Designing a minibinder against the flagellar chaperone FliS

A tryptophan, the only one in the protein, lies among the helices that form this binding site on FliS, a flagellar secretion chaperone from Paenibacillaceae. Facing it is an 89-residue helical minibinder. All structures and binding changes here come from a model's assessment of each variant's interface, and none is measured.

Target sequence: MAMPNAYQSYQKNKYETASPHRLTLMLYNGAVQFAERAHKAIQSGSLEDTNKYIQKVQDIIYELMTSLNEPEGGELARNLKNIYVYLIDRLVQANIKKNADYVEEVIRHLKELQSAWEQIGKEVSLG

Starting binder: MDFPKLTRKEALRELQRYHAELEEIGRQAGDNRELRRAVRRGLLALMLIVQDFQQDRAAMGDEEADALLRELAEVGARVVERVQEEAAR

The predicted pose of the binder on its target:
């Protein structure tokens, strides 16, 4: 049953839960959505929701960061990690100061990352 | 000639060379906003290619990992081509 038929290809196509590209896209989508909710929470004065949604964005960025191995990935992995660290710091400041401008900056960078990721997906899907 | 010479380290060096090439295009872009945006996106894409590879690395053997990063380096080459096309407009 598990042997030399189209079974493995069928299971991948039918039961594939996520590809690397789809998983990362979902993480960026979630981070943008939570950051937009954090922005609204700051504007409405909801301190509890501000903290909640900022933490959710930070959790997603930490997850993205933990996959990076700087010794193996070199300058490119280090540069990307530095971007993520910067965004985490901006979110810390946004939460401390209750200042939506820091969240707006984070949203802008997350959307740039998302756009670059979508470009990779288009180039990969050509094959 | 030895085809197995291309390793993950060699593919990563290709990606780093592409990143440096995009940085040079960016230095020459001046006030061209669309080119600067294309360069920025390309630089991020090259970094994200490495992250994409590393997210799956633990699930692969060495030969699969070498092959995947070589394929992703070819994706990186296409990313550079898109920016070069924008620079030529």
């Amino acid at each position: 049953m598990a042997m030399p038929n189209a079974y493995q290809s069928y299971q991948k196509n039918k039961y594939e839960t996520a590809s690397p590209h789809r998983l990362t896209l979902m993480l960026y989508n979630g981070a943008v959505q939570f950051a937009e909710r954090a922005h609204k929470a700051i504007q409405s004065g909801s301190l509890e929701d501000t903290n909640k949604y900022i933490q959710k964005v930070q959790d997603i960025i930490y997850e993205l960061m933990t996959s990076l191995n700087e010794p193996e990935g070199g300058e490119l992995a280090r540069n990307l990690k530095n971007i993520y660290v910067y965004l985490i710091d901006r979110l810390v400041q946004a939460n401390i100061k209750k200042n939506a401008d820091y969240v707006e900056e984070v949203i802008r960078h997350l959307k740039e990352l998302q756009s670059a990721w979508e470009q990779i997906g288009k180039e990969v899907s050509l094959g | 000639m030895d085809f197995p010479k291309l390793t993950r380290k060699e593919a990563l060096r290709e990606l780093q060379r592409y990143h440096a090439e995009l940085e040079e295009i960016g230095r020459q872009a001046g006030d061209n906003r669309e080119l600067r945006r294309a360069v920025r996106r390309g630089l991020l894409a090259l970094m994200l290619i490495v992250q994409d590879f590393q997210q799956d690395r633990a699930a692969m053997g060495d030969e699969e990992a070498d092959a995947l990063l070589r394929e992703l380096a070819e994706v990186g080459a296409r990313v550079v081509e898109r920016v070069q096309e924008e620079a030529a407009r």

The binder's second helix runs along the site, placing its Leu48 against that tryptophan, Trp117. The first helix reaches target Leu76, and the third reaches target Glu123. Each variant is made from the best design so far, called the parent, and compared with it.

What happens when binder Leu44, on the second helix, is swapped to Met?

Prediction: The calculation disfavors it, and the parent stays. Methionine lies against target Glu112 and Leu113 just as leucine does, so the contacts do not explain the loss. A more flexible chain may cost more to hold in place.

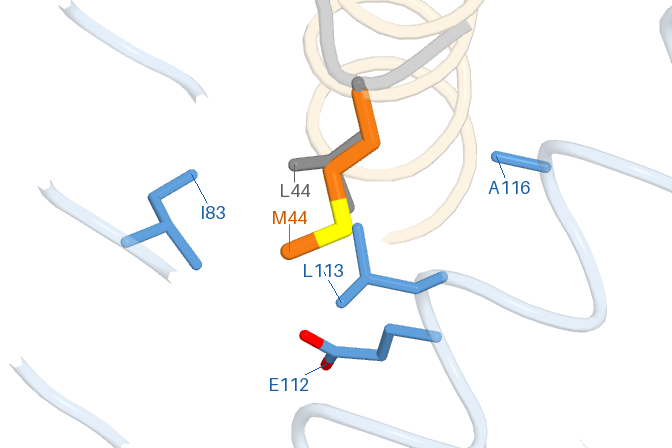
Leu44 to Met, with the old side chain in gray, the new one in orange, and target Ile83, Glu112, Leu113 and Ala116 in blue. The close-ups each come from a single predicted structure, whose polar contacts are dashed; the text goes by what most predictions agree on, which may be fewer bonds.

How does binder Leu44 to Asp fare?

Prediction: It is expected to hurt badly, and leucine is retained. The model cannot place this binder with confidence, so there are no new contacts to read. A carboxylate would plausibly be repelled by target Glu112 and poorly solvated beside Leu113.

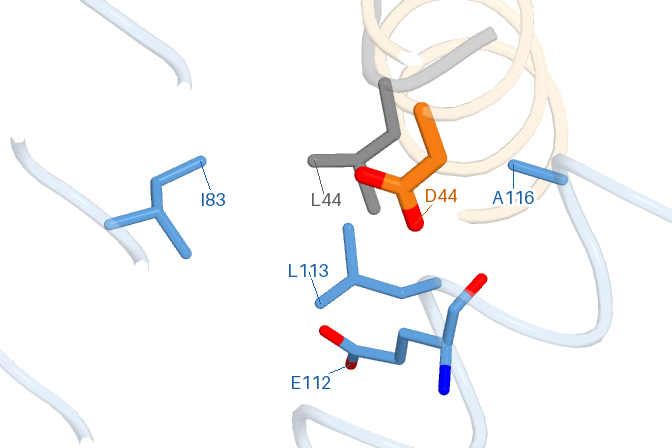
Leu44 to Asp, laid onto the parent's pose near target Ile83, Glu112, Leu113 and Ala116.

What follows from pairing Arg41 to Phe, on the binder's second helix, with Val79 to Ile on its third?

Prediction: The pair is favored by the calculation and becomes the parent. Arg41 hydrogen-bonds to target Ser115 and rests on Ser115 and Ala116. Phenylalanine gives up the bond but covers both residues and Gln119, a stretch of helix that may suit a flat ring. Val79 only grazes target Gln119, and Ile79 has no lasting contact. This variant alone cannot divide the credit.

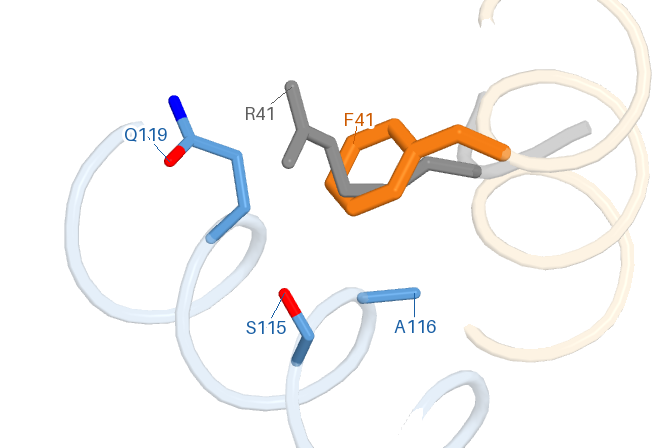
Arg41 to Phe beside target Ser115, Ala116 and Gln119.

Near the end of the binder's second helix, what does Asp56 to His do?

Prediction: The swap is expected to help greatly and is carried forward. Aspartate merely brushes target Pro20, whereas histidine lies against Tyr15, Pro20 and His21 and hydrogen-bonds to the backbone of Lys14. Binder Gln55 also gains a hydrogen bond to target Ser67. A ring that can both pack and bond seems well matched to this patch.

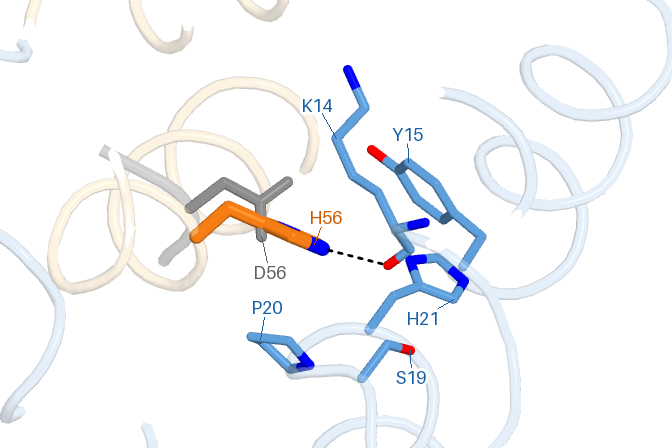
Asp56 to His with target Lys14, Tyr15, Pro20 and His21.

Does swapping Asn32 to Asp, in a binder loop, make a difference?

Prediction: The calculation is essentially indifferent, and the parent stays. Neither side chain holds a contact with the target. Binder Asp52 loses its hydrogen bond to target Tyr15 and binder His56 leaves that ring, which suggests these interactions are dispensable.

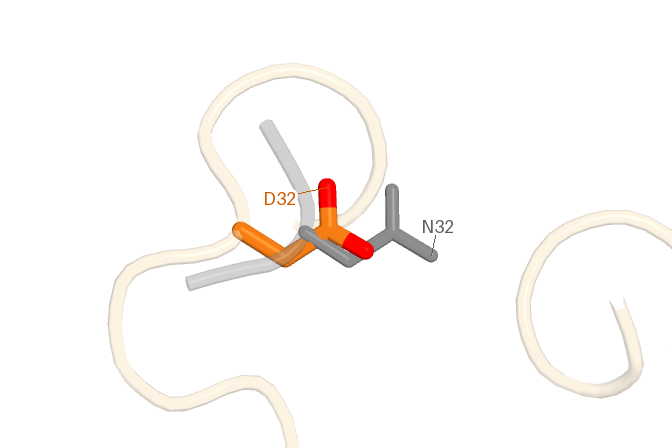
Asn32 to Asp, with no target residue near enough to draw.

What if the binder's second helix takes both Arg40 to Ala and Leu48 to Asn?

Prediction: This variant is strongly disfavored by the calculation and is dropped. In the parent, Arg40 hydrogen-bonds to target His109 and forms a salt bridge with Glu112, while Leu48 nestles among target Leu80, Leu113, Ala116 and Trp117. No reliable arrangement emerges for the variant. A polar amide in that hydrophobic pocket is a likely cause, although the two swaps are not separated.

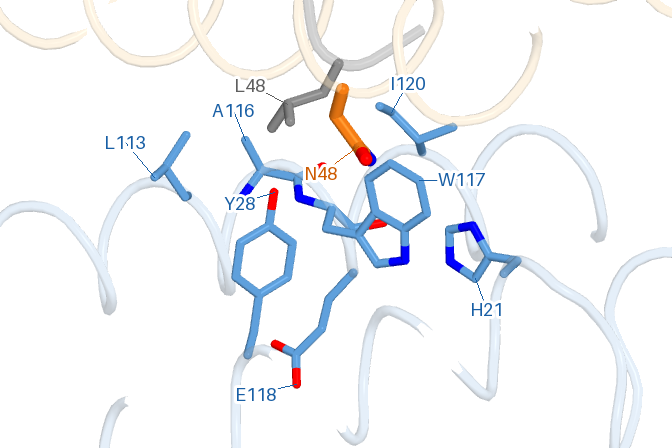
Leu48 to Asn, laid onto the parent's pose among target Tyr28, Leu113, Ala116, Trp117 and Ile120.

On the binder's first helix, what is the effect of Leu12 to Tyr?

Prediction: It is expected to hurt, so leucine stays. Leucine hardly reaches target Glu72, while tyrosine rests on Glu72 and Gly73. Other contacts shift: binder His19 gains a hydrogen bond to target Asn79, but binder Gln16 leaves target Leu76 and binder Gln51 leaves Trp117. The larger side chain may win its contacts at the expense of the fit elsewhere.

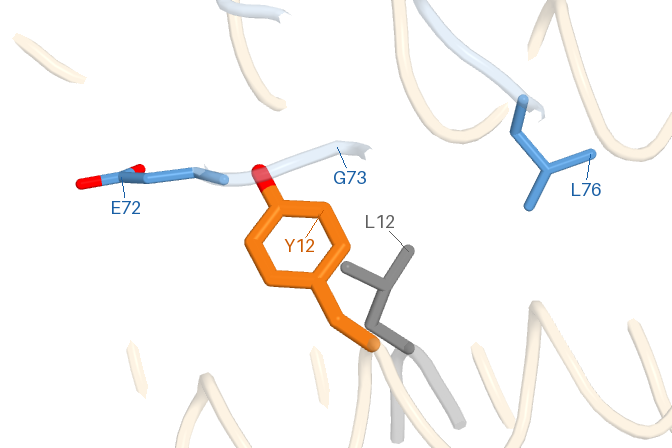
Leu12 to Tyr near target Glu72, Gly73 and Leu76.

What happens if binder Phe41 returns to Arg while Ile79 remains?

Prediction: The reversal is disfavored by the calculation, and Phe41 is kept. Arginine still lies on target Ser115 and Ala116, but it hydrogen-bonds to Gln119 where the ring packs against it. Binder Gln54 also loses its bond to target Glu72. With position 41 now isolated, phenylalanine appears to contribute in its own right.

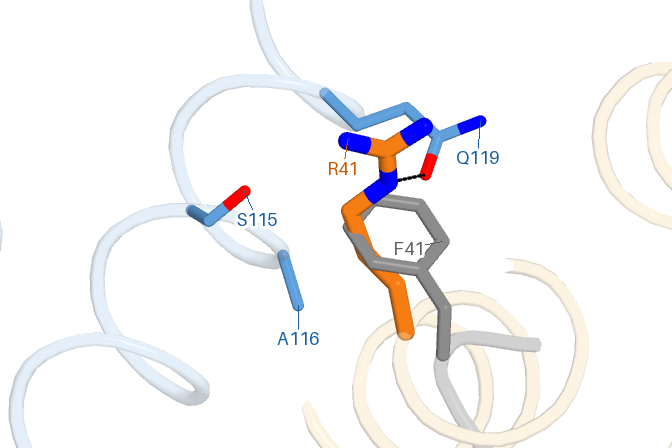
Phe41 to Arg beside target Ser115, Ala116 and Gln119.

How does the middle of the binder's second helix respond to Leu48 to Lys?

Prediction: The calculation disfavors it heavily, and the parent stands. Lysine keeps target Leu80 and Trp117 and hydrogen-bonds to Tyr28 and Tyr84, but loses leucine's contacts with Leu113 and Ala116. The new bonds probably cannot repay the cost of burying a charge in this pocket.

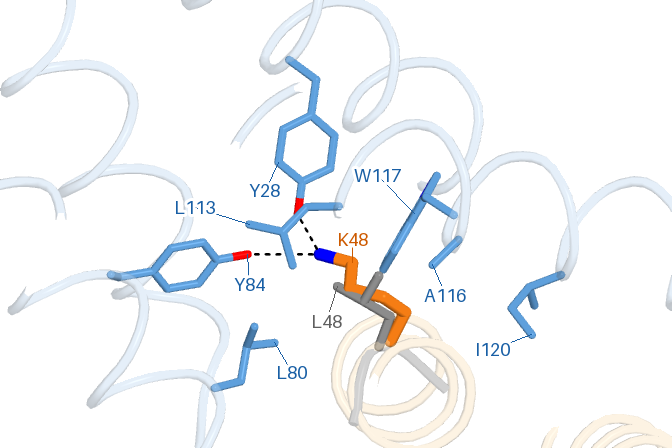
Leu48 to Lys among target Tyr28, Leu80, Tyr84, Leu113 and Trp117.

One helical turn along, what does binder Gln51 to Lys do?

Prediction: Little change is expected, and glutamine stays. Both side chains lie against target Leu68, Leu80 and Trp117. Glutamine hydrogen-bonds to Tyr84, while lysine bonds to Ser67 and the backbone of Leu64. The position seems to accept a long chain whose polar tip can find a partner.

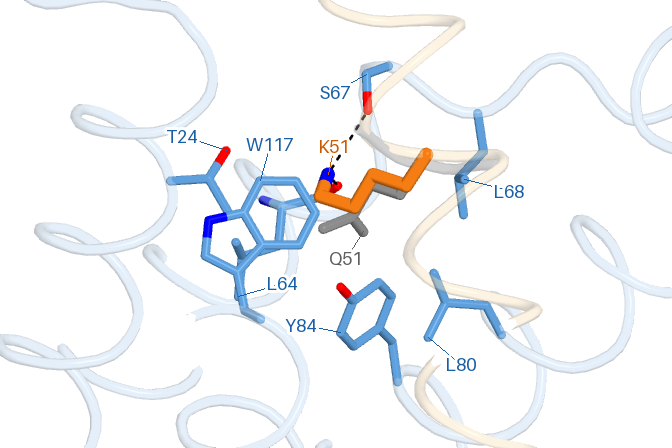
Gln51 to Lys with target Leu64, Ser67, Leu68, Tyr84 and Trp117.

What comes of swapping binder Leu48 to Ile, its isomer?

Prediction: The swap is expected to hurt and is not kept. Isoleucine retains target Leu113 and Trp117 and adds Tyr28, but lets go of Leu80 and Ala116. Binder Met47 also loses target Ile83. Shape appears to matter as well as hydrophobicity, since branching next to the backbone fills the pocket differently.

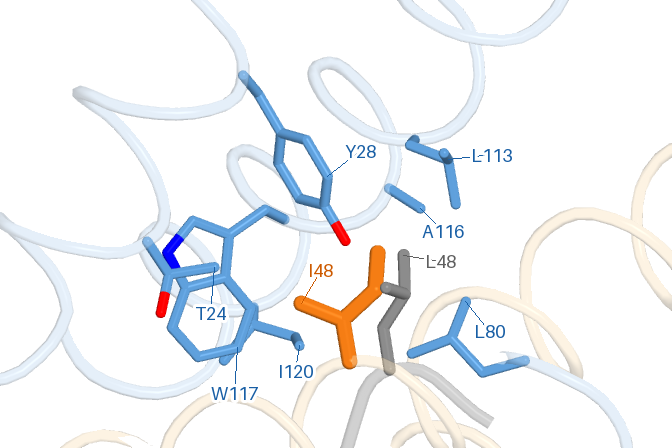
Leu48 to Ile among target Tyr28, Leu80, Leu113, Ala116 and Trp117.

How do Met47 to Val and Ile49 to Phe, both on the binder's second helix, fare together?

Prediction: They are strongly disfavored by the calculation, and neither is kept. Methionine spans target Leu76, Asn79, Leu80 and Ile83, while the shorter valine reaches only the leucines. Phe49 meets target Ile120 as isoleucine does. Farther along, binder Gln51, Gln55 and His56 all lose contacts. Lost reach, added bulk or both could be responsible.

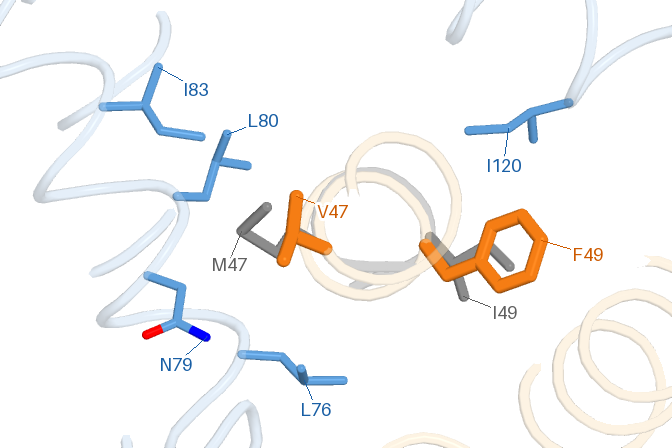
Met47 to Val and Ile49 to Phe with target Leu76, Asn79, Leu80, Ile83 and Ile120.

What about binder Met47 to Asn on its own?

Prediction: The calculation disfavors it, so methionine remains. Asparagine touches and hydrogen-bonds to target Asn79 but abandons Leu76, Leu80 and Ile83. A polar bond is apparently a poor exchange for covering that hydrophobic surface.

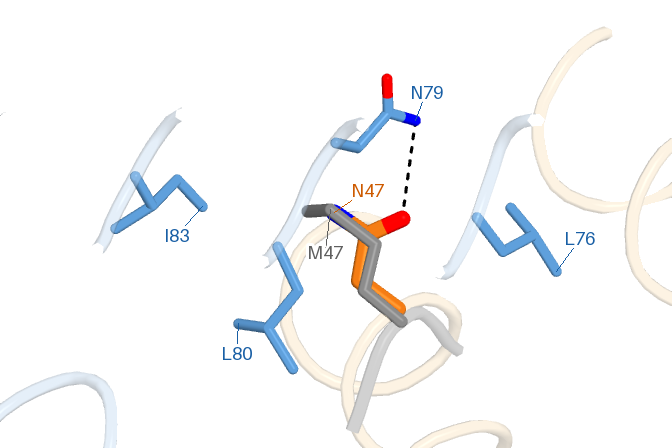
Met47 to Asn facing target Leu76, Asn79, Leu80 and Ile83.

What is the effect of Asp52 to Tyr on the binder's second helix?

Prediction: It is expected to help, and this variant becomes the parent. Aspartate hydrogen-bonds to target Tyr15 and touches Tyr15 and Trp117. Tyrosine leaves Tyr15, keeps Trp117 and extends to His21, Ile120 and Val124. An aromatic ring likely suits these largely nonpolar neighbors better than a short, charged group.

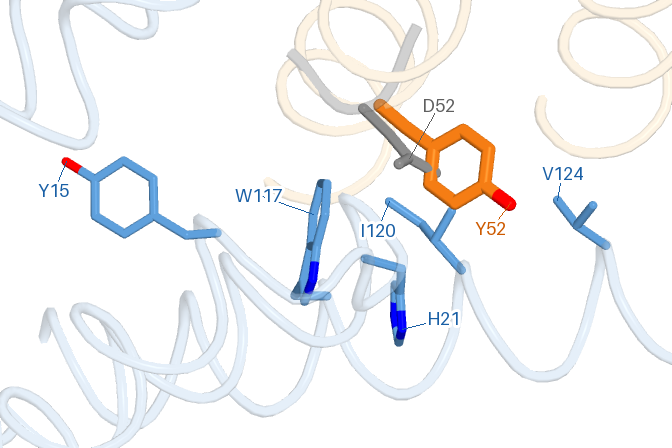
Asp52 to Tyr with target Tyr15, His21, Trp117, Ile120 and Val124.

What results from Leu12 to Phe on the binder's first helix together with Arg40 to Met on its second?

Prediction: Computed binding is about the same, and the parent stays. Phe12 settles on target Glu72 and Gly73, where leucine only skims Glu72. Met40 loses arginine's links to target His109 and Glu112. Unless the swaps offset each other, those links matter little, which points toward Asn48 as the main problem in the earlier variant carrying Ala40.

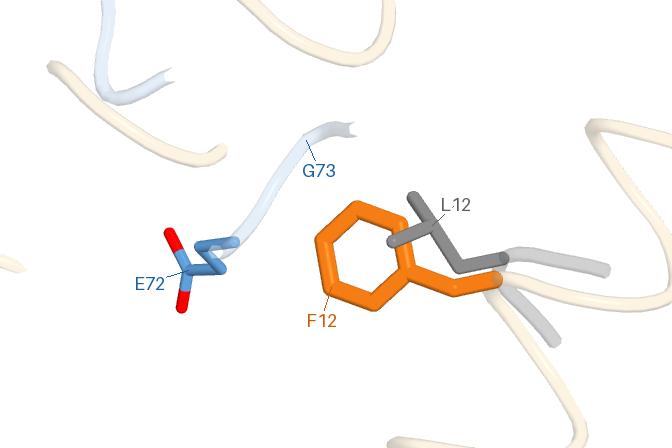
Leu12 to Phe beside target Glu72 and Gly73.

How does the binder fare with Gln16 to Val on the first helix and Ala45 to Tyr on the second?

Prediction: The pair is neither favored nor disfavored by the calculation and is not adopted. Valine keeps glutamine's contact with target Leu76. Alanine scarcely meets target Ala116 and Ile120, while tyrosine lies on Gln119 and Ile120 and hydrogen-bonds to Glu123. Binder Arg78 loses its salt bridge to that glutamate, so gains and losses may cancel.

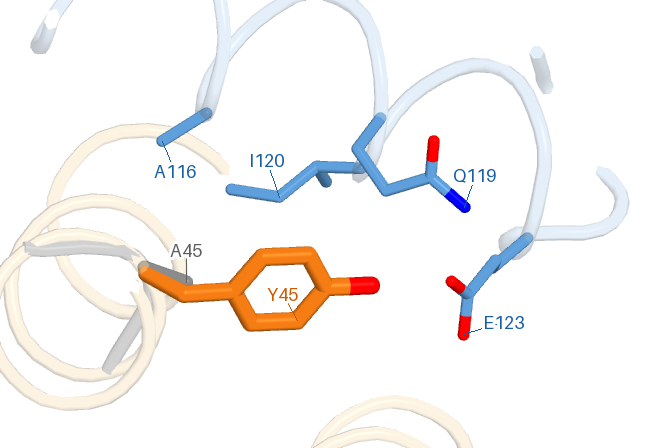
Ala45 to Tyr near target Ala116, Gln119, Ile120 and Glu123.

What does binder Leu48 to Met do?

Prediction: No real change is expected, and leucine stays. Methionine holds target Leu80, Ala116 and Trp117, trading Leu113 for Ile120. Like leucine, it is nonpolar and unbranched next to the backbone, which may be why it is tolerated where lysine and isoleucine are not.

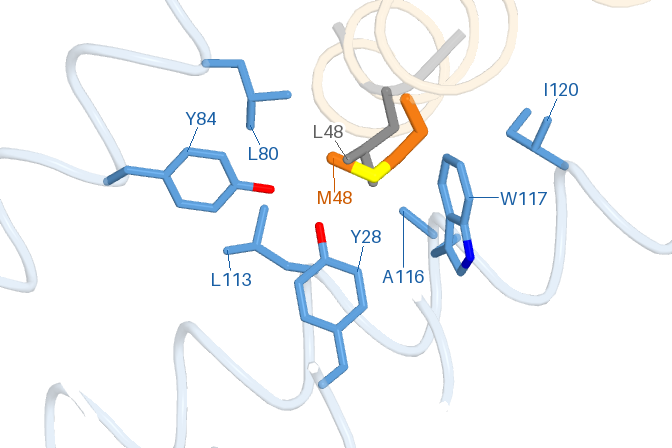
Leu48 to Met among target Leu80, Leu113, Ala116, Trp117 and Ile120.

On the binder's third helix, what follows from Arg82 to Asn?

Prediction: The calculation finds the two about level, and the parent is retained. Arginine forms a salt bridge with target Glu123, whereas asparagine makes no persistent contact. The bridge may add little because binder Arg78 already pairs with the same glutamate.

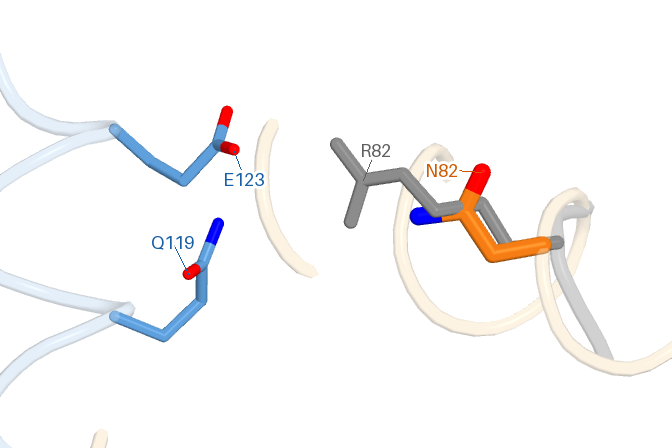
Arg82 to Asn near target Gln119 and Glu123.

The best design overall carries Arg41 to Phe, Asp52 to Tyr, Asp56 to His and Val79 to Ile. The calculation strongly favors it over the start, and its interface is predicted with confidence.

Final binder: MDFPKLTRKEALRELQRYHAELEEIGRQAGDNRELRRAVRFGLLALMLIVQYFQQHRAAMGDEEADALLRELAEVGARIVERVQEEAAR

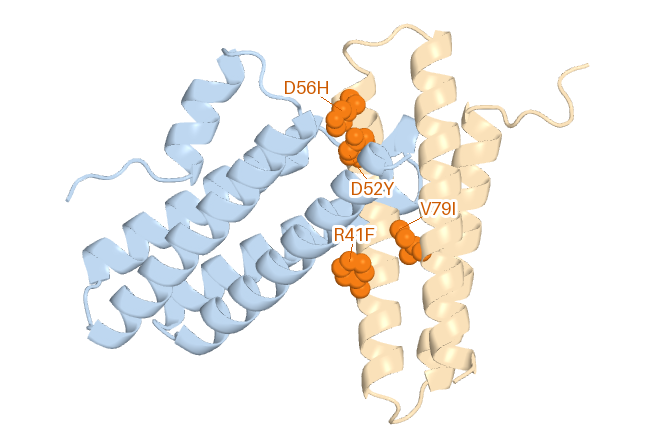
The whole final complex, with the target in pale blue, the binder in pale orange and the side chains that differ from the start as orange spheres.

Against FliS, the predictions favor an interface carried by the binder's second helix. At its center, position 48 calls for leucine or methionine in the pocket beside target Trp117. Position 47 does best with the long nonpolar reach of methionine across target Leu76, Leu80 and Ile83, and position 44 prefers leucine to methionine or aspartate.

Around this core, the predictions favor rings over the original charged side chains: phenylalanine at 41 against target Ser115, Ala116 and Gln119, tyrosine at 52 against Trp117, Ile120 and Val124, and histidine at 56 against Pro20 and His21. Binder position 51 accepts glutamine or lysine, each combining packing with a hydrogen-bonding tip. The salt bridge from binder Arg82 appears dispensable, as does, less certainly, the one from Arg40.

The predictions argue most strongly against a charge at binder position 44 or 48, and against combining Val47 with Phe49 or Ala40 with Asn48. They also disfavor isoleucine at 48, asparagine at 47 and tyrosine at 12. At positions 41, 47 and 48, a new hydrogen bond is not expected to make up for lost nonpolar packing.